Nanobody variants against an antibiotic biosynthesis monooxygenase

The target is an antibiotic biosynthesis monooxygenase from Gammaproteobacteria, possibly a single domain of the protein. The binder is a 112-residue nanobody, numbered sequentially along its chain rather than by an antibody scheme.

Target sequence: MIKVIIERFVAESLESTYLNYMQETMQELSKFPGYVKGYSLQDKHDSRHFIVISNWKAECHWDKWLHSNERRAVIDRIQPLLDGPEKHTILEIPNQ

Starting nanobody: EVQLVESGGGLVQAGGSLRLSCVASGIKLNGDIMAWYRQPPGNERDWVATIFDDRTVYADSVKGRFTVSRDNAKNTLYLQMNSLEPEDTATYYCWDVKGVIWGQGTLVTVSS

Modelled complex:
């Protein structure tokens, strides 16, 4: 089980457009093999700062999603709205 | 019916400049969020720049060298590329964020 955190900063005044296309993105994400659950969240104190949290059965499923045609079709609408590159953080529960 | 046609690509030496054009038909570019992408040979398509209203955003790899603009009367998007490097070699595409249609692109080859 892994957790992936994506941080995005949306260009000023494009927040509503981002939210509209994120609905499609979450729909495609939710259908992808190995996806468990996730949330698309907005920073309460910075309306341009968005976070996607997703849980995956294993990193190989996240990697397949990351390079999939399904993701590319939805991310091509998201990337142009951003005020810089998105940041990925891949997390797991630490072993003892 | 929507069509985006890129042009202006070619062979240029490192340090050179090119200006790409993208003529749109079937849509109006005015008020749309438009982007340039590029696909290096054998690699995935990379975002280059976005233009919307009076704002522009650039990928770090092209900041200071590339400038995007548009002419709403001609329904045309432009990409001015200066200080070209061999790593800029790619097929360049314009894209309307609302649309899902990609054109054939225009090839830019930068030789050392």
């Amino acid at each position: 089980m892994i957790k992936v955190i994506i941080e995005r900063f949306v260009a000023e005044s494009l927040e509503s457009t981002y939210l509209n296309y994120m609905q499609e993105t979450m729909q495609e994400l939710s259908k992808f093999p190995g996806y468990v659950k996730g949330y698309s969240l907005q920073d309460k104190h910075d309306s341009r700062h968005f976070i996607v949290i997703s849980n995956w059965k294993a990193e190989c499923h996240w990697d397949k999603w990351l390079h999939s045609n399904e993701r590319r079709a939805v991310i091509d609408r998201i990337q142009p709205l951003l005020d810089g590159p998105e940041k990925h953080t891949i997390l797991e529960i630490p072993n003892q | 019916e929507v069509q985006l046609v890129e042009s202006g690509g070619g062979l240029v030496q490192a340090g050179g400049s090119l200006r790409l054009s993208c003529v749109a038909s079937g849509i109006k570019l005015n008020g749309d969020i438009m982007a340039w992408y590029r696909q290096p040979p054998g690699n995935e398509r990379d975002w280059v720049a976005t233009i919307f209203d009076d704002r522009t955003v650039y990928a770090d790899s092209v900041k200071g060298r590339f400038t995007v603009s548009r002419d709403n009367a001609k329904n045309t998007l432009y990409l001015q590329m200066n200080s070209l490097e061999p790593e800029d070699t790619a097929t360049y595409y314009c894209w309307d964020v609302k649309g899902v249609i990609w054109g054939q692109g225009t090839l830019v080859t930068v030789s050392s």

The site on the target combines a helical stretch from Arg72 to Leu81, the loop after it, the loop from Ala11 to Leu14 and the adjacent helix. The nanobody meets it with all three CDR loops and several framework residues. All structures are computed, and each effect comes from comparing modelled interfaces rather than from measurement. Every variant is built on, and compared with, the current lead, initially the starting nanobody.

The CDR3 mutations W95D and G99N together cause a large decrease in predicted affinity. In the lead, Trp95 packs against target Asp76 and Arg77, while Gly99 only grazes Arg77. The variant has no reliable pose. Replacing an aromatic ring with a carboxylate near Asp76 could be costly, but the two mutations cannot be separated.

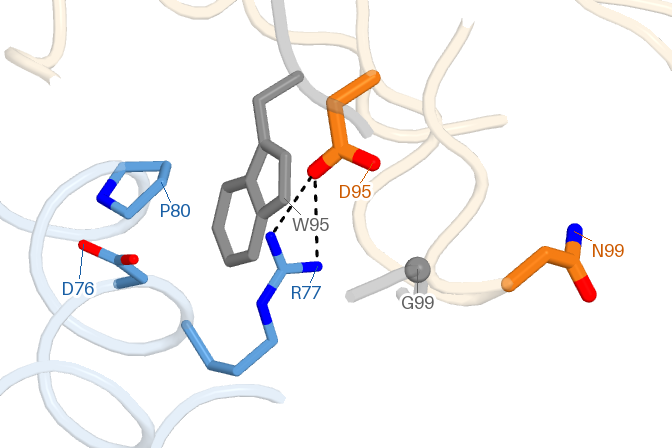
W95D and G99N near target Asp76, Arg77 and Pro80, with old side chains in gray, new ones in orange and target residues in blue. Dashes in these pictures mark polar contacts in a single prediction; the discussion ignores those that don't recur across predictions.

With T50I and F52L in CDR2, predicted affinity decreases sharply. Thr50 packs on target Pro80 and hydrogen-bonds to its backbone, and Phe52 rests on target Leu14. The pair removes both a hydroxyl and an aromatic ring, either of which might matter, and the model cannot place the variant with confidence.

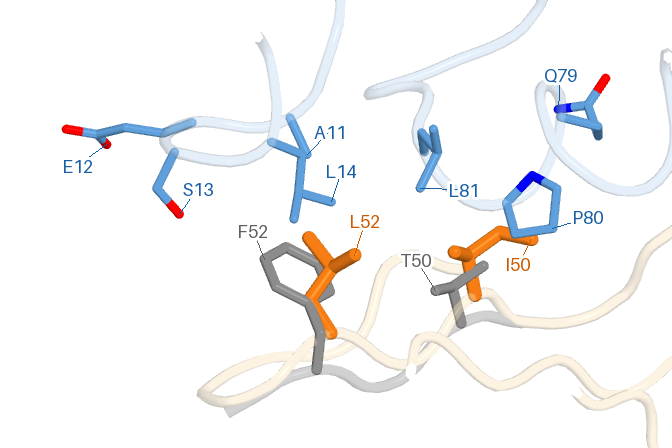
T50I and F52L, overlaid on the earlier pose, near target Leu14, Pro80 and Leu81.

T50P also decreases predicted affinity greatly, leaving no dependable pose. Proline cannot donate a hydrogen bond to the backbone of target Pro80, and its ring may distort the binder's own backbone as well.

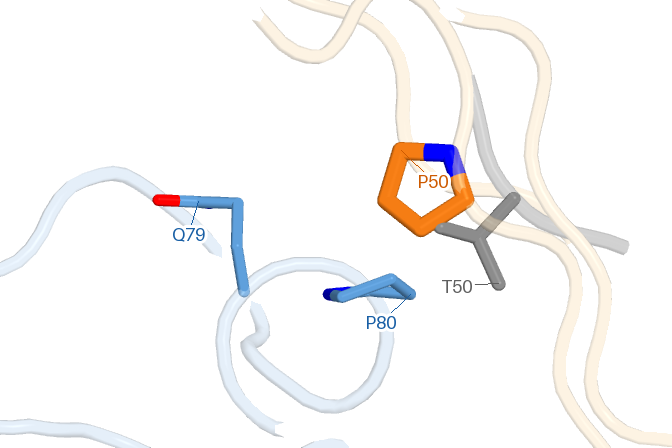
T50P, overlaid on the earlier pose, beside target Gln79 and Pro80.

V57I in CDR2 increases predicted affinity and becomes the current lead. Val57 lightly brushes target Leu82, Asp83 and Gly84, whereas isoleucine brushes Ala11, Pro80, Leu82 and Asp83. The extra carbon may fill the edge of the interface better, although such faint contacts explain little.

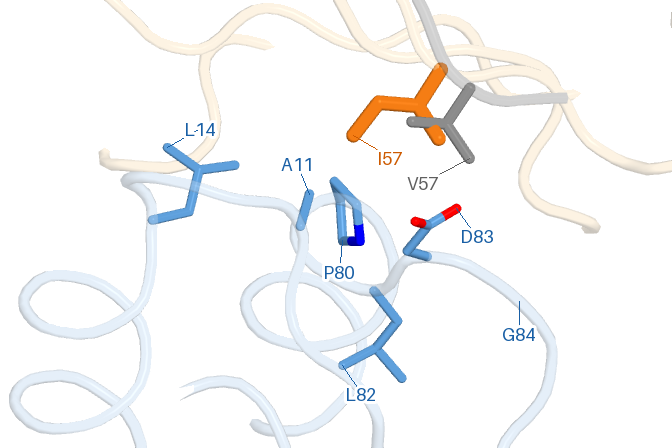
V57I among target Ala11, Pro80, Leu82, Asp83 and Gly84.

Combining R55A in CDR2 with K98D in CDR3 decreases predicted affinity by a wide margin. In the current lead, Arg55 hydrogen-bonds to target Ser13 and the backbone of Glu12, and the backbone of Lys98 bonds to target Arg77. Alanine cannot replace arginine's polar reach, and aspartate reverses the charge at 98. With no credible pose, their shares of the loss are unknown.

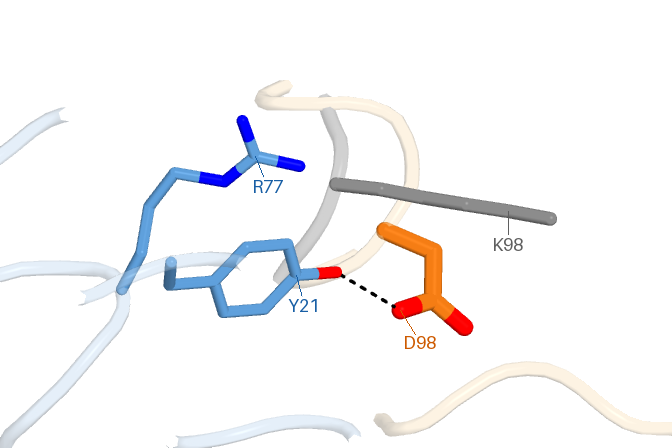
K98D beside target Tyr21 and Arg77.

V100R in CDR3 gives a large increase in predicted affinity and is carried forward. Valine makes only glancing contact with target Arg77, whereas arginine packs against it and forms a salt bridge with target Glu24. That bridge probably outweighs the repulsion between the two arginines. Nearby, binder Trp95 gains a hydrogen bond to the backbone of Asp76 but stops packing on Arg77, and binder Gly99 loses a backbone hydrogen bond to Arg77.

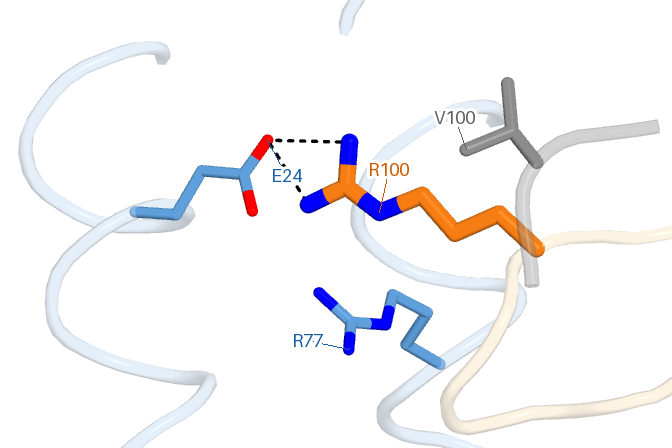
V100R with target Glu24 and Arg77.

Predicted affinity decreases with R100Y. Tyrosine still packs on target Arg77, and it adds packing on Ala73 and a hydrogen bond to that residue's backbone. These contacts apparently do not make up for the lost salt bridge to Glu24.

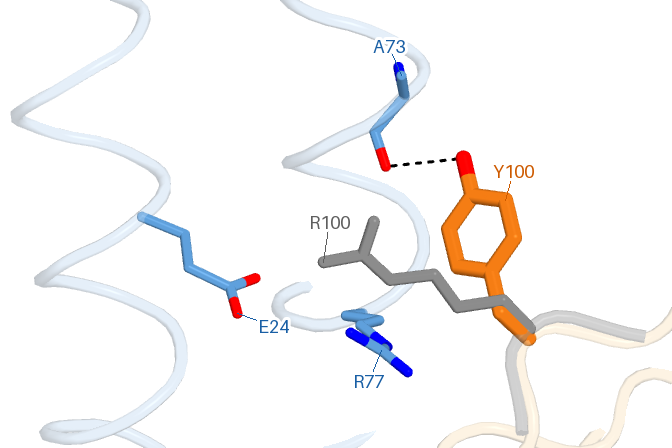
R100Y with target Glu24, Ala73 and Arg77.

F52M decreases predicted affinity. Methionine packs on target Leu14 just as phenylalanine does, so the contacts alone do not account for the change. A rigid, flat ring may cover the leucine better than a flexible chain.

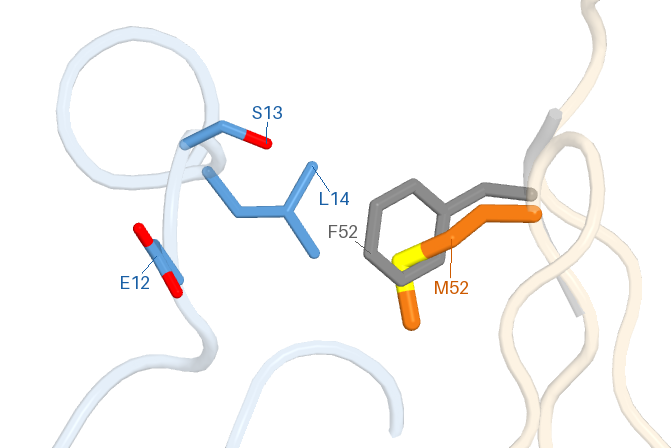
F52M beside target Glu12, Ser13 and Leu14.

T50V produces a steep decrease in predicted affinity, and no trustworthy pose emerges. Valine has nearly the shape of threonine, with a methyl in place of the hydroxyl. This close comparison suggests that the hydrogen bond to the backbone of target Pro80 matters, and that packing alone is insufficient.

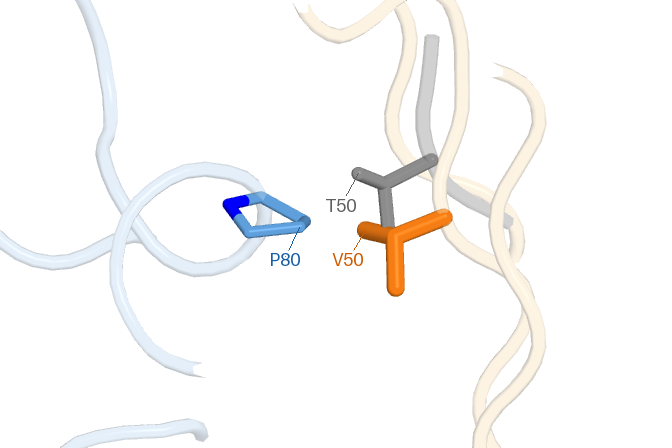
T50V beside target Pro80.

With R100G, predicted affinity decreases. Glycine gives up the salt bridge to target Glu24 and hardly contacts Arg77, and binder Arg45 loses its backbone hydrogen bond to target Arg72. Relieving the like-charge contact with Arg77 seems not to repay these losses.

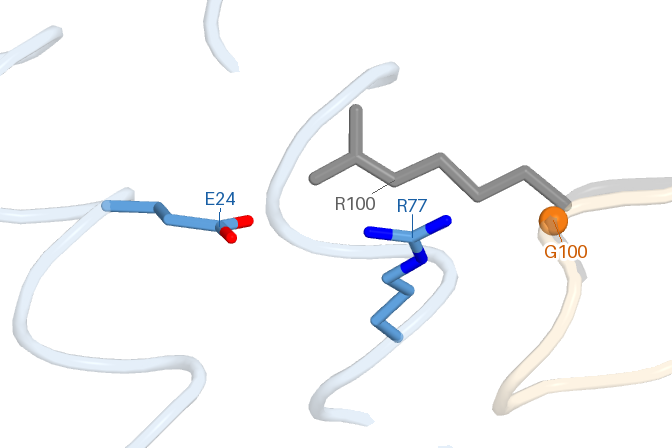
R100G with target Glu24 and Arg77.

R100W decreases predicted affinity substantially. Tryptophan packs on target Ala73 and Arg77 but cannot form the salt bridge with Glu24, and it lacks the hydrogen bond that tyrosine makes. Bulk appears to be a poor substitute for positive charge here.

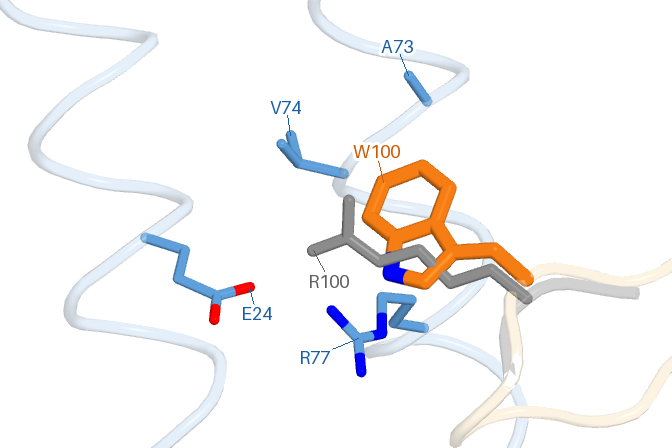
R100W among target Glu24, Ala73, Val74 and Arg77.

A large decrease in predicted affinity follows T50L, whose pose is uncertain. Leucine offers hydrophobic surface to target Pro80 but no donor for its backbone carbonyl, consistent with a need for threonine's hydroxyl.

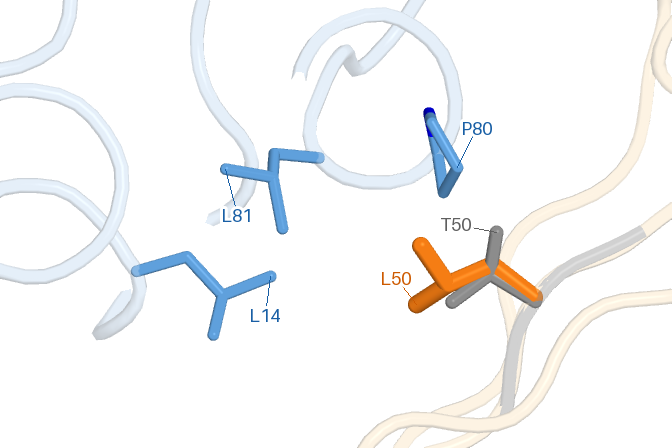
T50L, overlaid on the earlier pose, near target Leu14, Pro80 and Leu81.

K98W strongly decreases predicted affinity, and the model finds no convincing pose. Lys98 bonds to target Arg77 through its backbone, which tryptophan could in principle also do, so this contact does not explain the result. The bulky ring may disturb CDR3, or the lysine's charge may matter.

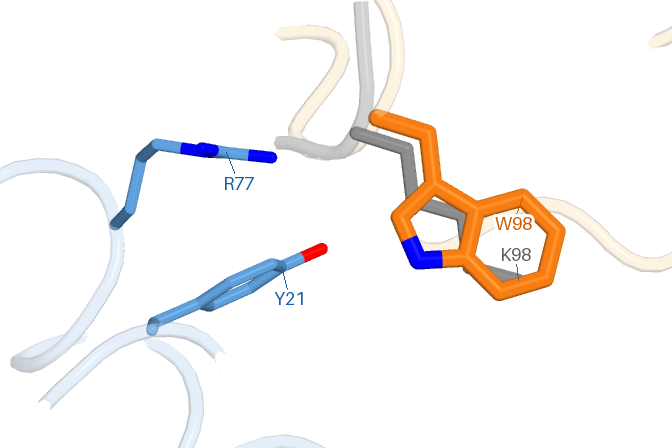
K98W, overlaid on the earlier pose, beside target Tyr21 and Arg77.

Pairing T50I with V97I in CDR3 brings a large decrease in predicted affinity, without a reliable pose. Val97 sits against target Tyr21, Arg77 and Pro80, and its backbone hydrogen-bonds to Arg77. Isoleucine could crowd that space, but losing the Thr50 hydroxyl may be explanation enough, so the effect of V97I is unresolved.

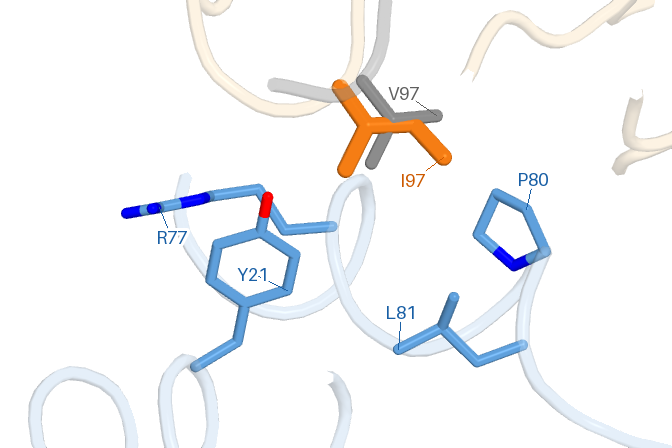
V97I among target Tyr21, Arg77, Pro80 and Leu81.

For T50Y, predicted affinity decreases sharply and the pose is poorly defined. Tyrosine has a hydroxyl, but carries it at the far end of a ring, probably too far out to reproduce threonine's bond to the backbone of target Pro80.

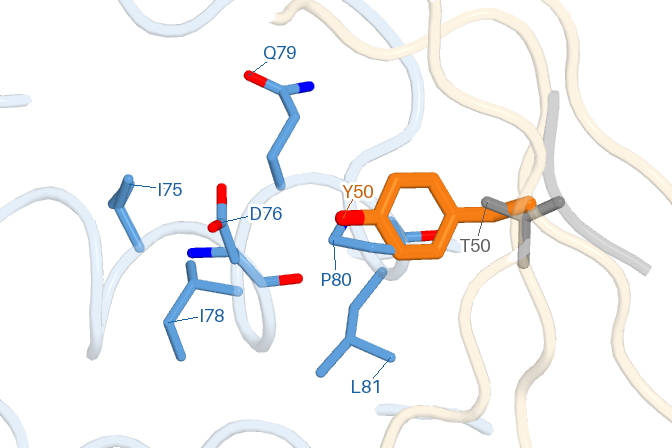
T50Y, overlaid on the earlier pose, near target Asp76, Gln79, Pro80 and Leu81.

F52Y with R100K increases predicted affinity, and this variant becomes the current lead. Tyr52 keeps the ring on target Leu14, adds packing on Ala11 and hydrogen-bonds to the backbone of Glu12, while binder Arg55 gains a salt bridge with Glu12. Lys100 retains arginine's salt bridge to Glu24 and its packing near the like charge of Arg77. The new contacts cluster around Tyr52, but neither mutation is tested alone.

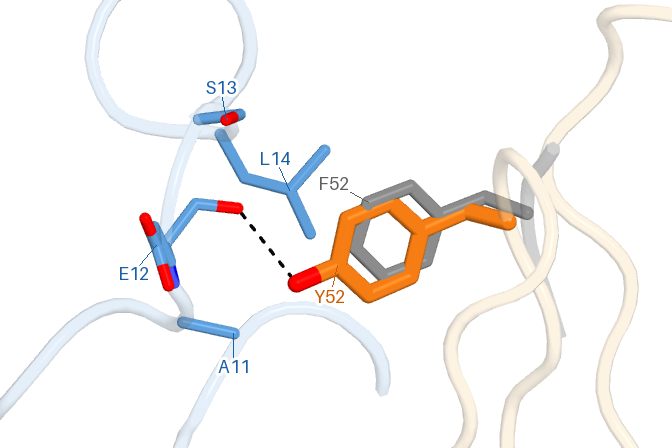
F52Y with target Ala11, Glu12, Ser13 and Leu14.

I33R in CDR1 with I57D decreases predicted affinity heavily, and no pose can be assigned with confidence. In the current lead, Ile33 packs on target Leu81 and Ile57 on target Ala11. Both mutations put a charge against a nonpolar partner, so either or both could be responsible.

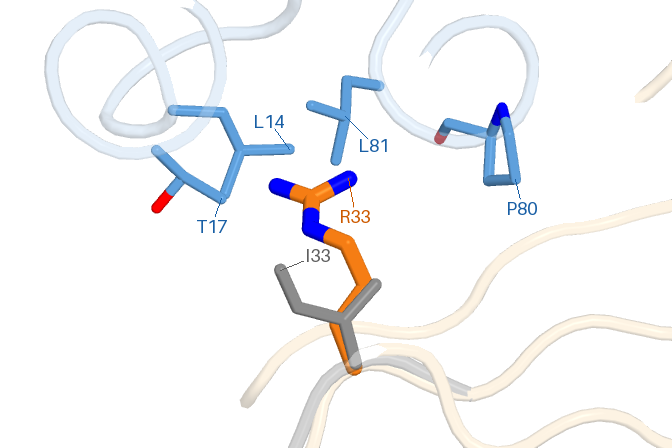
I33R, overlaid on the earlier pose, near target Leu14, Thr17, Pro80 and Leu81.

D53G in CDR2 with K98Y causes a large decrease in predicted affinity and leaves the pose in doubt. Asp53 has no persistent target contact, although glycine could loosen its loop. Tyrosine replaces the lysine whose backbone bonds to target Arg77. The result resembles that of K98W, but cannot be assigned to K98Y alone.

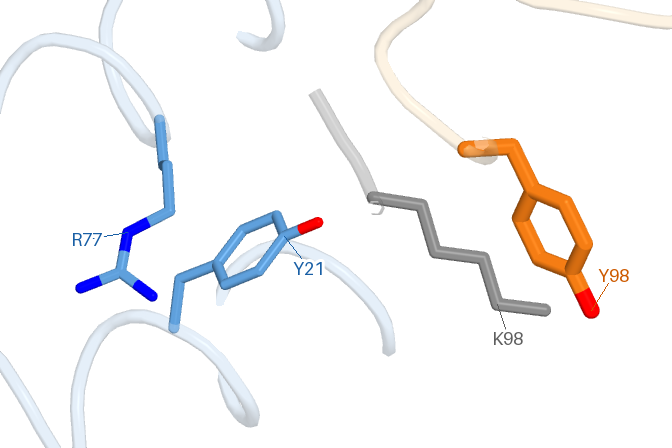
K98Y beside target Tyr21 and Arg77.

T50F decreases predicted affinity greatly, again without a credible pose. Phenylalanine removes the donor to the backbone of target Pro80 and adds considerable bulk, in keeping with the other substitutions at this position.

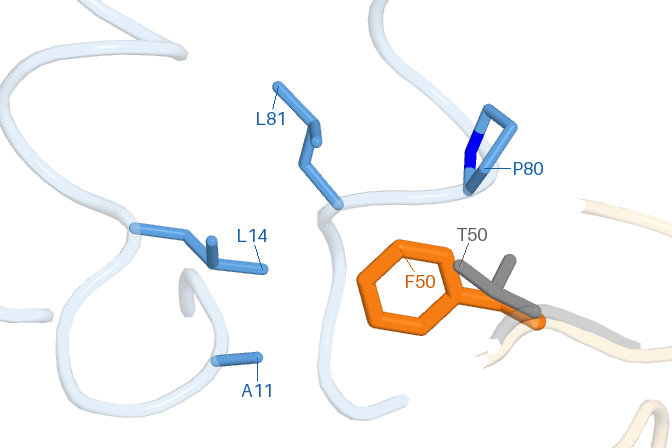
T50F near target Ala11, Leu14, Pro80 and Leu81.

The best design overall carries F52Y, V57I and V100K relative to the start. Its predicted affinity is far higher than that of the starting nanobody, and its interface is modelled with confidence.

Final sequence: EVQLVESGGGLVQAGGSLRLSCVASGIKLNGDIMAWYRQPPGNERDWVATIYDDRTIYADSVKGRFTVSRDNAKNTLYLQMNSLEPEDTATYYCWDVKGKIWGQGTLVTVSS

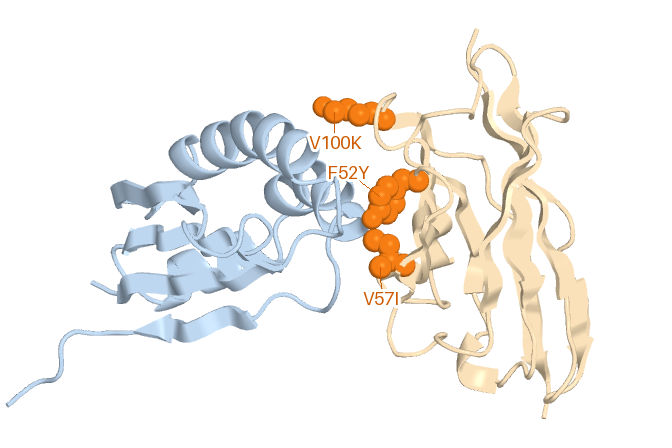
The final complex, with the target in pale blue, the binder in pale orange and side chains that differ from the start as orange spheres.

The predictions favor a binder that surrounds target Pro80, here with Ala35, Tyr37, Trp47, Thr50 and Val97. Position 50 appears to need threonine's short reach and hydroxyl, since every replacement tried is strongly disfavored. Position 100 favors a long, positively charged side chain, arginine or lysine, that reaches target Glu24. Position 52 suits an aromatic ring on target Leu14, with tyrosine also bonding to the Glu12 backbone, and position 57 favors isoleucine over valine.

The modelled interface also rests on binder Ile33 against target Leu81, Arg55 against Glu12, Glu44 and Arg45 against Arg72, and Trp95 and Trp102 against Asp76, although none of these is tested alone. The predictions argue against replacing Thr50, removing the charge at 100, placing methionine at 52 or placing tryptophan at 98. Less certainly, because the evidence comes from paired mutations, they disfavor new charges at the nonpolar positions 33, 57 and 95.